The target is an Asp23/Gls24 family protein from Pseudonocardiaceae.

Target sequence: MTAGATPDDPGLLAEAIANEVLGHPAVVRLDGGAFGALATHLPGRKVAGVRVTELGEPVEIGVVLRLTGSLPAVTGDLRTRVRAIAGDVPVHVEVTDVDTGEVPSEVDGTAPGTPEQPGKRVG

Starting minibinder sequence: SSEERRRERLRELREFLREQKRLIRENGLGGIVELVVPEPNGKDPTIYRFRVASEEDAERLERLLRKIL

Modelled complex:
Amino acid sequence: MTAGATPDDPGLLAEAIANEVLGHPAVVRLDGGAFGALATHLPGRKVAGVRVTELGEPVEIGVVLRLTGSLPAVTGDLRTRVRAIAGDVPVHVEVTDVDTGEVPSEVDGTAPGTPEQPGKRVG
Amino acid sequence: SSEERRRERLRELREFLREQKRLIRENGLGGIVELVVPEPNGKDPTIYRFRVASEEDAERLERLLRKIL
């Protein structure tokens, strides 16, 4: 179907953006949103968490972030990285969750030598 | 002042979360909590859109928002 190389088509752009965003140390994962609408749909595949409709239009990303300090700094950095790939377009960042490093108190599986109050004290 | 606006936004969000917890408790319906944070340039807002499917989710989100707002 794609007879020539089209390095800037929306699907290739979405994949490049997804890889870049996933490489950011503060990103836990991409997230397509509550209904999976934040995605780019391609023949035979889907790029979840990155929506590119047309080149030159706003790019949307959905992410789960680690709480590693300043979230505005992280989202700003993500926009910068995305624009390095997509050009001078608006970048809309949707944060669907923030992982604080808090672990479940009790999971199936015992931590040997664990104090008797794992959910009471964390640190 | 911007400090007062932030505090008011946090108060409104906490009241909204209290209502979401009640709805979950009464009928098991989850929801989405949305917070739009304007950027100084006015062009690229950050949207926090959290799925809240349980009372635990809502309580965790409340603790999270205290840390980031």
């Amino acid at each position: 179907m794609t007879a020539g190389a089209t390095p800037d088509d929306p699907g290739l752009l979405a994949e490049a953006i997804a890889n870049e965003v996933l490489g950011h140390p503060a990103v836990v994962r991409l997230d397509g949103g509550a209904f999976g609408a934040l995605a780019t749909h391609l023949p035979g595949r889907k790029v979840a968490g990155v929506r590119v409709t047309e080149l030159g239009e706003p790019v949307e990303i959905g992410v789960v972030l680690r709480l590693t300090g300043s979230l505005p700094a992280v989202t700003g950095d993500l926009r910068t990285r995305v624009r390095a790939i997509a050009g001078d377009v608006p970048v809309h960042v949707e944060v669907t969750d923030v992982d604080t490093g808090e672990v479940p108190s009790e999971v199936d599986g015992t931590a040997p030598g664990t104090p008797e109050q794992p959910g009471k004290r964390v640190g | 002042s911007s400090e007062e606006r932030r505090r008011e936004r946090l108060r409104e969000l906490r009241e909204f979360l209290r209502e979401q917890k009640r709805l979950i408790r009464e009928n098991g319906l989850g929801g989405i909590v949305e917070l739009v944070v304007p950027e100084p340039n006015g062009k690229d807002p950050t949207i926090y859109r959290f799925r809240v499917a349980s009372e635990e989710d809502a309580e965790r989100l409340e603790r999270l928002l205290r840390k980031i707002l």

All structures and binding changes described here are computed predictions, not measurements.

Carrying R49K+L64I, the binder is predicted to attach to the target less firmly. In the starting design, R49 on the binder's second strand forms a salt bridge with target E94 and a backbone hydrogen bond with target V95, while L64 on its second helix rests against target V98. Both substitutions are conservative, yet the mutant cannot be placed reliably on the target, so its contacts offer no explanation. The starting design remains the incumbent.

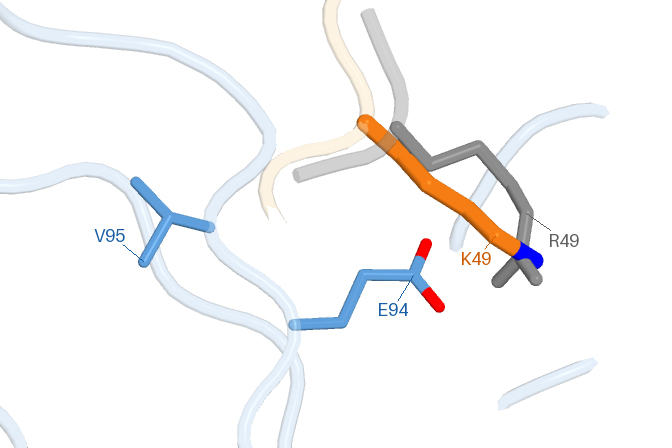
Binder R49K beside target E94 and V95, with the old side chain in gray, the new one in orange and target residues in blue. The close-ups each come from a single predicted structure, whose polar contacts are dashed; the text goes by what most predictions agree on, which may be fewer bonds.

The T46W+R49Y mutant shows greatly reduced predicted binding and is discarded. On the incumbent's second strand, T46 hydrogen-bonds to target R79 and R49 pairs with target E94. The mutant has no dependable binding geometry. Bulky aromatic rings may suit these polar partners poorly, but neither substitution can be blamed individually.

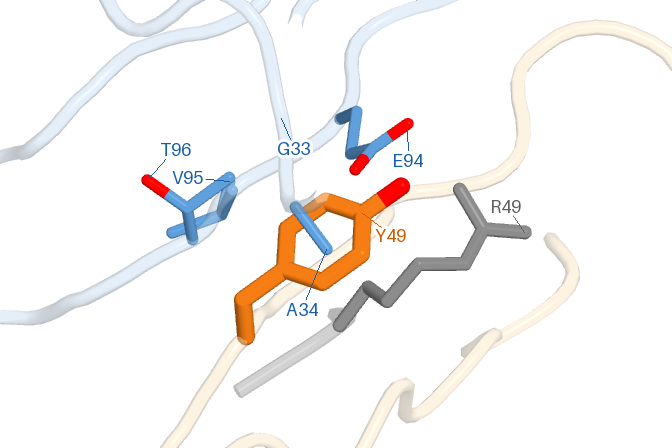
Binder R49Y, overlaid on the incumbent's pose, with target G33, A34, E94, V95 and T96.

With I47F+R63W, computed binding goes down. Binder I47 joins the second strand to target V93 and V95 through backbone hydrogen bonds, and binder R63, on the second helix, forms a salt bridge with target E102. Phenylalanine might crowd the paired strands, and tryptophan cannot supply the charge, but the mutant's placement is too uncertain to confirm either effect. The incumbent stands.

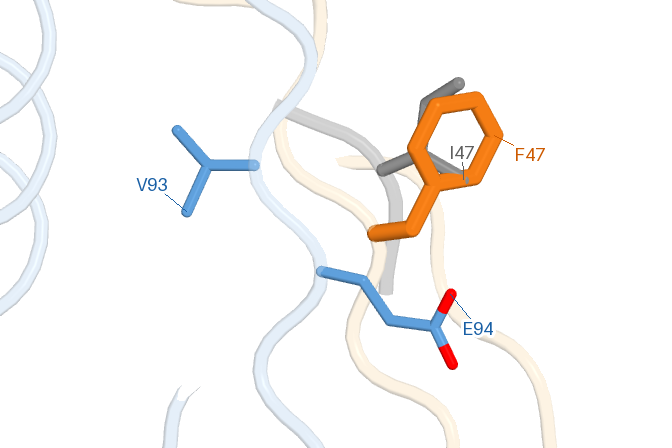
Binder I47F with target V93 and E94.

E34S amounts to a neutral change in predicted binding. Neither glutamate nor serine at this position on the binder's first strand keeps a steady contact with the target, which probably explains why removing the charge matters little. The substitution is not retained.

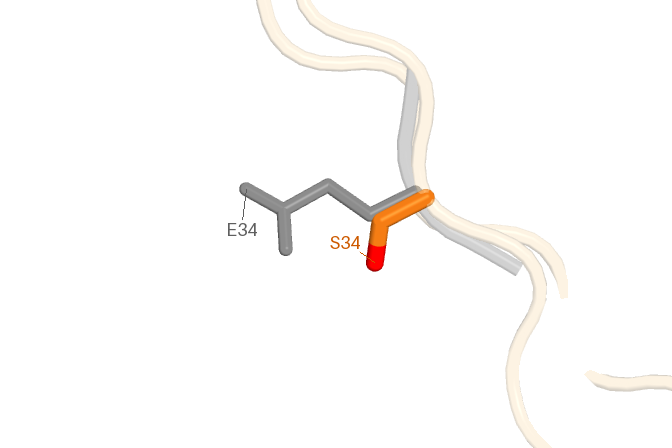
Binder E34S, with no target residue near enough to be drawn.

In this binder, L64T does not appreciably alter modelled binding. The smaller, more polar threonine on the second helix still meets target V98 and also reaches target T100. The binder shifts, however, and target R79 loses its packing against binder D44 and its hydrogen bond to the backbone of binder P45. Gains and losses may cancel, and the incumbent is unchanged.

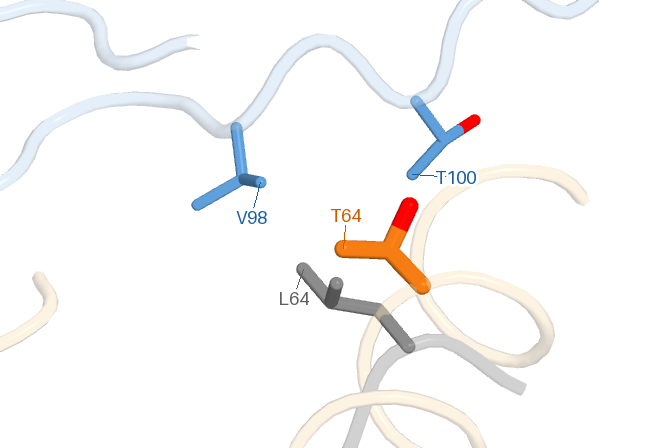
Binder L64T with target V98 and T100.

The predicted consequence of R6E is strengthened binding. Arginine at this site on the binder's first helix has no consistent partner, whereas glutamate lies against target P72. Along the second strand, binder P45 gains packing against target H92 and a backbone hydrogen bond with target V93, and binder T46 meets target T75, although binder Y48 loses target L71. The charge reversal may let the strand settle more fully near the target's arginine-bearing helix. R6E becomes the incumbent.

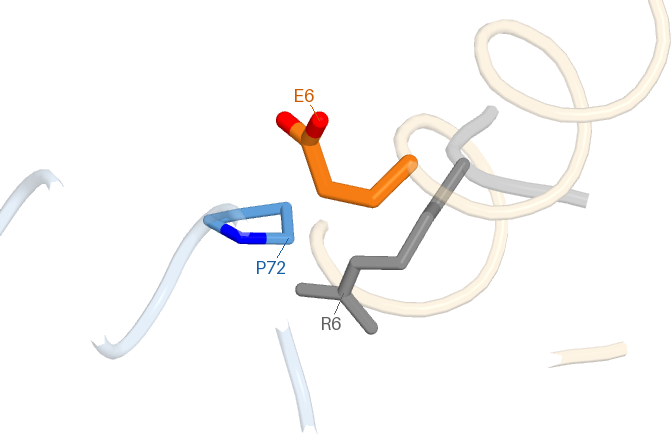
Binder R6E beside target P72, with the previous binder overlaid on the new pose.

Carrying E8R+K43R, the binder is expected to attach about as firmly as the incumbent. Position 8 on its first helix makes no lasting target contact with either residue. In the binder's loop, K43 only grazes target P90 and H92, while R43 forms a salt bridge with target D88 but approaches the positive target R83. Attraction and repulsion may offset each other. Binder L64 also loses contact with target L67, and neither substitution is kept.

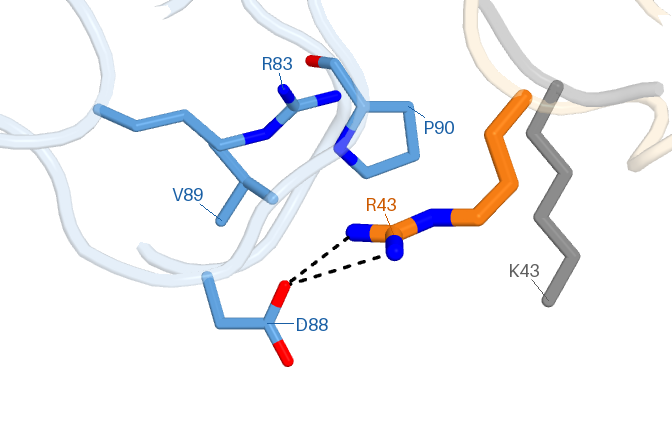
Binder K43R with target R83, D88, V89 and P90.

The E6D+R49K mutant shows essentially unchanged predicted binding. Binder D6 preserves both the negative charge and the contact with target P72. Binder K49 loses the salt bridge to target E94 but still lies against it and keeps the backbone bond to target V95, while binder F50 gains contact with target V98. The salt bridge thus appears dispensable in this background, provided the strands stay paired. The incumbent keeps E6 and R49.

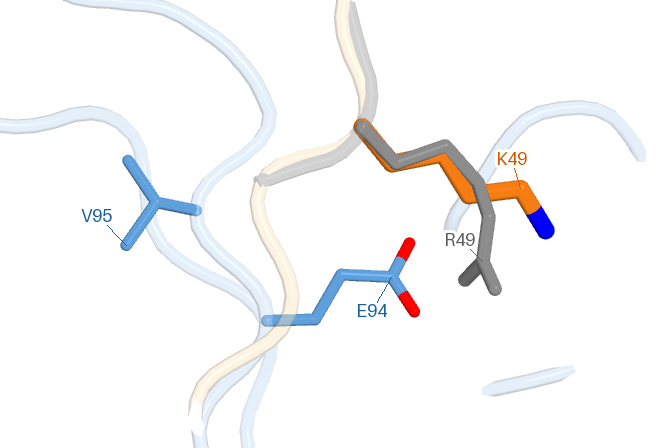
Binder R49K with target E94 and V95.

With L64P+L65M, modelled binding goes down. On the binder's second helix, L64 touches target L67, V98 and D99, of which proline retains only L67. The marginal contact between binder L65 and target L71 does not persist with methionine. Reduced packing and proline's tendency to distort helices are plausible causes, although the substitutions are not tested separately. Both are dropped.

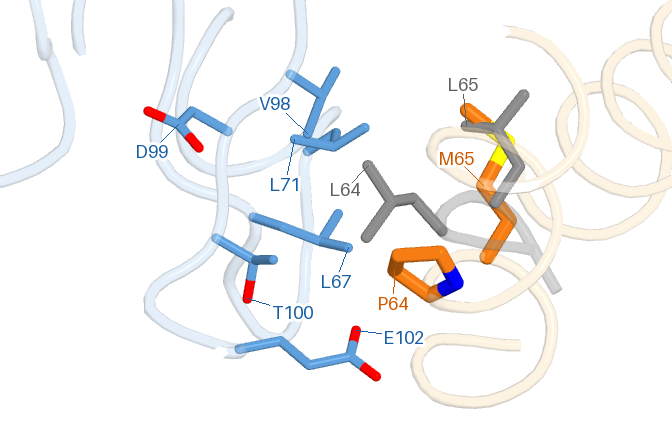
Binder L64P+L65M with target L67, L71, V98, D99, T100 and E102.

L64I+I68L amounts to a predicted improvement. On the binder's second helix, I64 keeps target L67 and V98 but gives up D99, and L68 adds target G69 to the existing contacts with target L67 and L71. On the second strand, binder Y48 regains target L71 and binder F50 meets target V98. Exchanging the isomers preserves hydrophobicity while moving the branch points, which may fit this largely nonpolar patch better. The pair joins R6E in the incumbent.

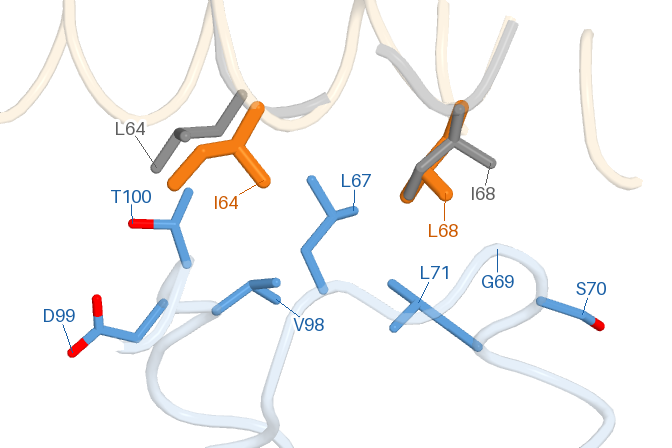
Binder L64I+I68L with target L67, G69, L71, V98 and their neighbors.

In this binder, D44L+R49N sharply reduces predicted binding. D44, in the incumbent's loop, engages target R79, forms a salt bridge with target R83 and hydrogen-bonds to the backbone of target V91. Leucine offers no charge to that basic site, and asparagine cannot reproduce the salt bridge from binder R49 to target E94. Either loss could contribute, but no trustworthy complex emerges, and the mutant is rejected.

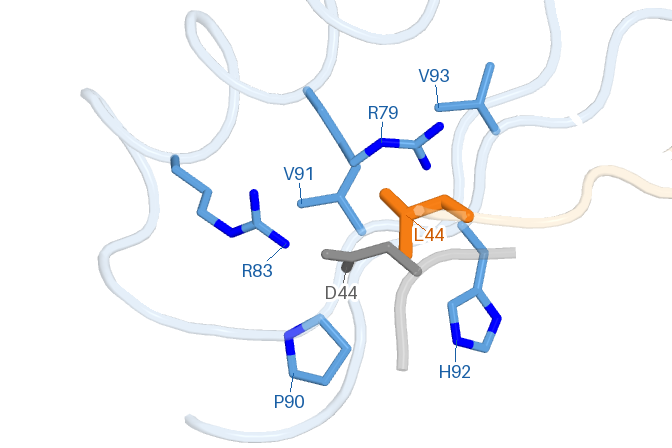
Binder D44L, overlaid on the incumbent's pose, with target R79, R83 and P90 through V93.

The computed consequence of E6I is greatly weakened binding. Isoleucine on the binder's first helix still touches target P72, and binder Y48 loses target L71, a difference that hardly explains so large a decline. Since glutamate outperforms both arginine and isoleucine, and aspartate is tolerated, negative charge here probably matters more than packing alone. The incumbent retains E6.

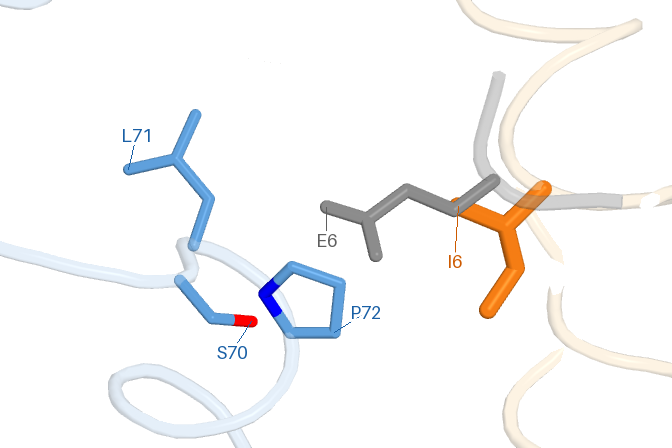
Binder E6I with target S70, L71 and P72.

Carrying R9A+P45D, the binder is predicted to attach more firmly. Position 9 on its first helix has no stable target contact before or after. On the second strand, D45 keeps proline's interactions with target R79, H92 and V93 and adds a backbone hydrogen bond to H92, possibly using the amide hydrogen that proline lacks. Binder D44 trades its backbone bond to target R79 for a salt bridge, while binder Y48 and F50 lose target L71 and V98, respectively. Both substitutions make the binder more negative, which may suit the target's arginines, so neither earns sole credit. Both enter the incumbent.

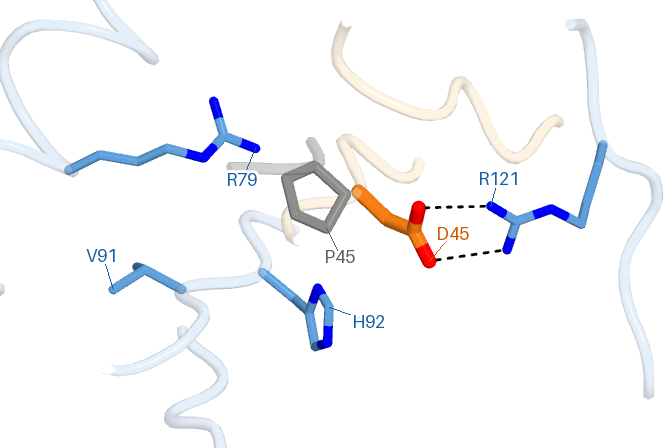
Binder P45D with target R79, V91, H92 and R121.

The V36I+E39F mutant shows reduced binding in the prediction. Position 36 on the binder's first strand has no steady partner with either side chain. In the loop, F39 still leans on target R79 but lacks the salt bridge made by E39. That loss is the likelier cause, and renewed contact between binder Y48 and target L71 does not make up the difference. The incumbent stands.

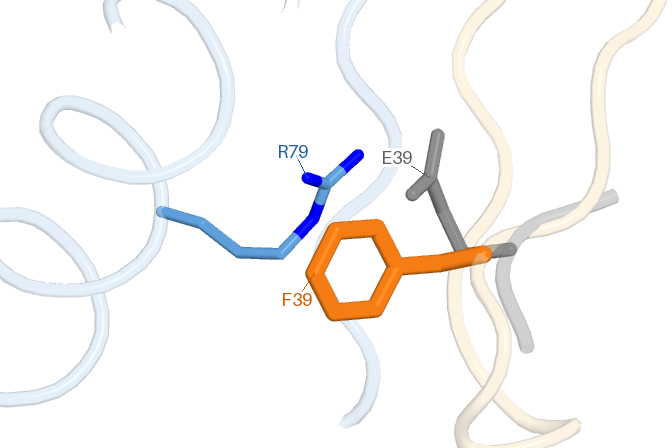
Binder E39F with target R79.

With V37L+F50N, expected binding falls steeply. V37 on the binder's first strand makes no sustained target contact, whereas F50 on the second strand covers target V95, T96 and D97. A small polar asparagine would probably forfeit much of this packing, though leucine could also disturb the binder's fold. The mutant's position on the target is unresolved, and it is set aside.

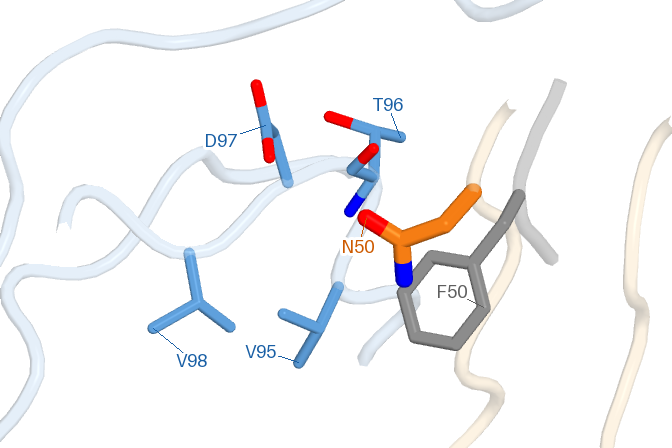
Binder F50N with target V95, T96, D97 and V98.

D44N+F50Y amounts to a large predicted setback. Asparagine removes the charge through which D44 in the binder's loop pairs with target R79 and R83. Tyrosine adds a hydroxyl where binder F50 lies along target V95 through D97. Without a reliable model of the complex, lost attraction cannot be distinguished from a poorly accommodated hydroxyl. Neither substitution is adopted.

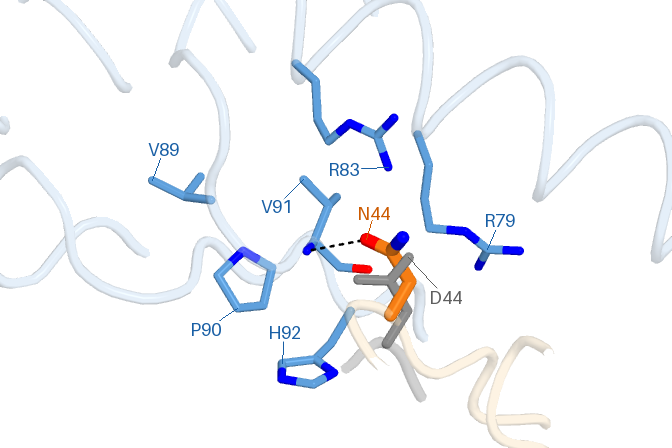
Binder D44N with target R79, R83 and V89 through H92.

The best design is R6E+R9A+P45D+L64I+I68L, which has a confidently modelled interface and is predicted to bind far better than the starting design.

Final sequence: SSEEREREALRELREFLREQKRLIRENGLGGIVELVVPEPNGKDDTIYRFRVASEEDAERLERILRKLL

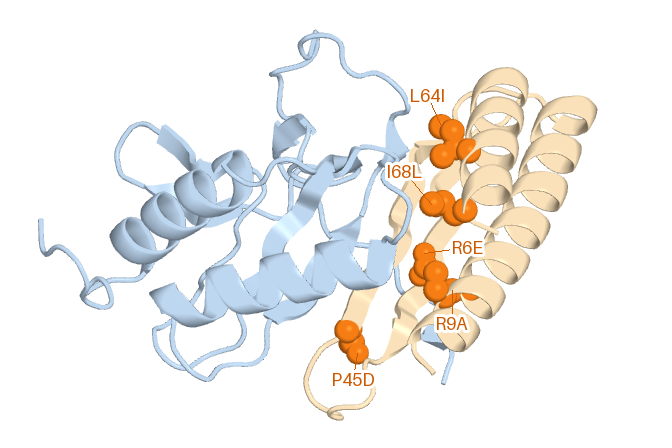
The final complex, with the target in pale blue, the binder in pale orange and side chains that differ from the start as orange spheres.

Against this target, the predictions favor a binder strand whose backbone pairs with target V93 and V95 through binder positions 45, 47 and 49. Beside it, they favor acidic and polar binder residues (E39, D44, D45 and T46) around the basic site formed by target R79 and R83, and an acidic residue at binder position 6 near target P72. The target's acidic E94 and D97 are met by binder R49 and R60, with lysine tolerated at 49 in one background. Hydrophobic packing comes from binder F50 along the target strand, binder I64 against target V98 and T100, and binder L68 against target L67 and L71.

The predictions disfavor arginine or isoleucine at binder position 6. With less certainty, because the evidence comes from paired substitutions, they also argue against neutralizing binder E39, D44 or R49, placing aromatic residues at 46, 47 or 63, making F50 more polar, or putting proline at 64 in the second helix.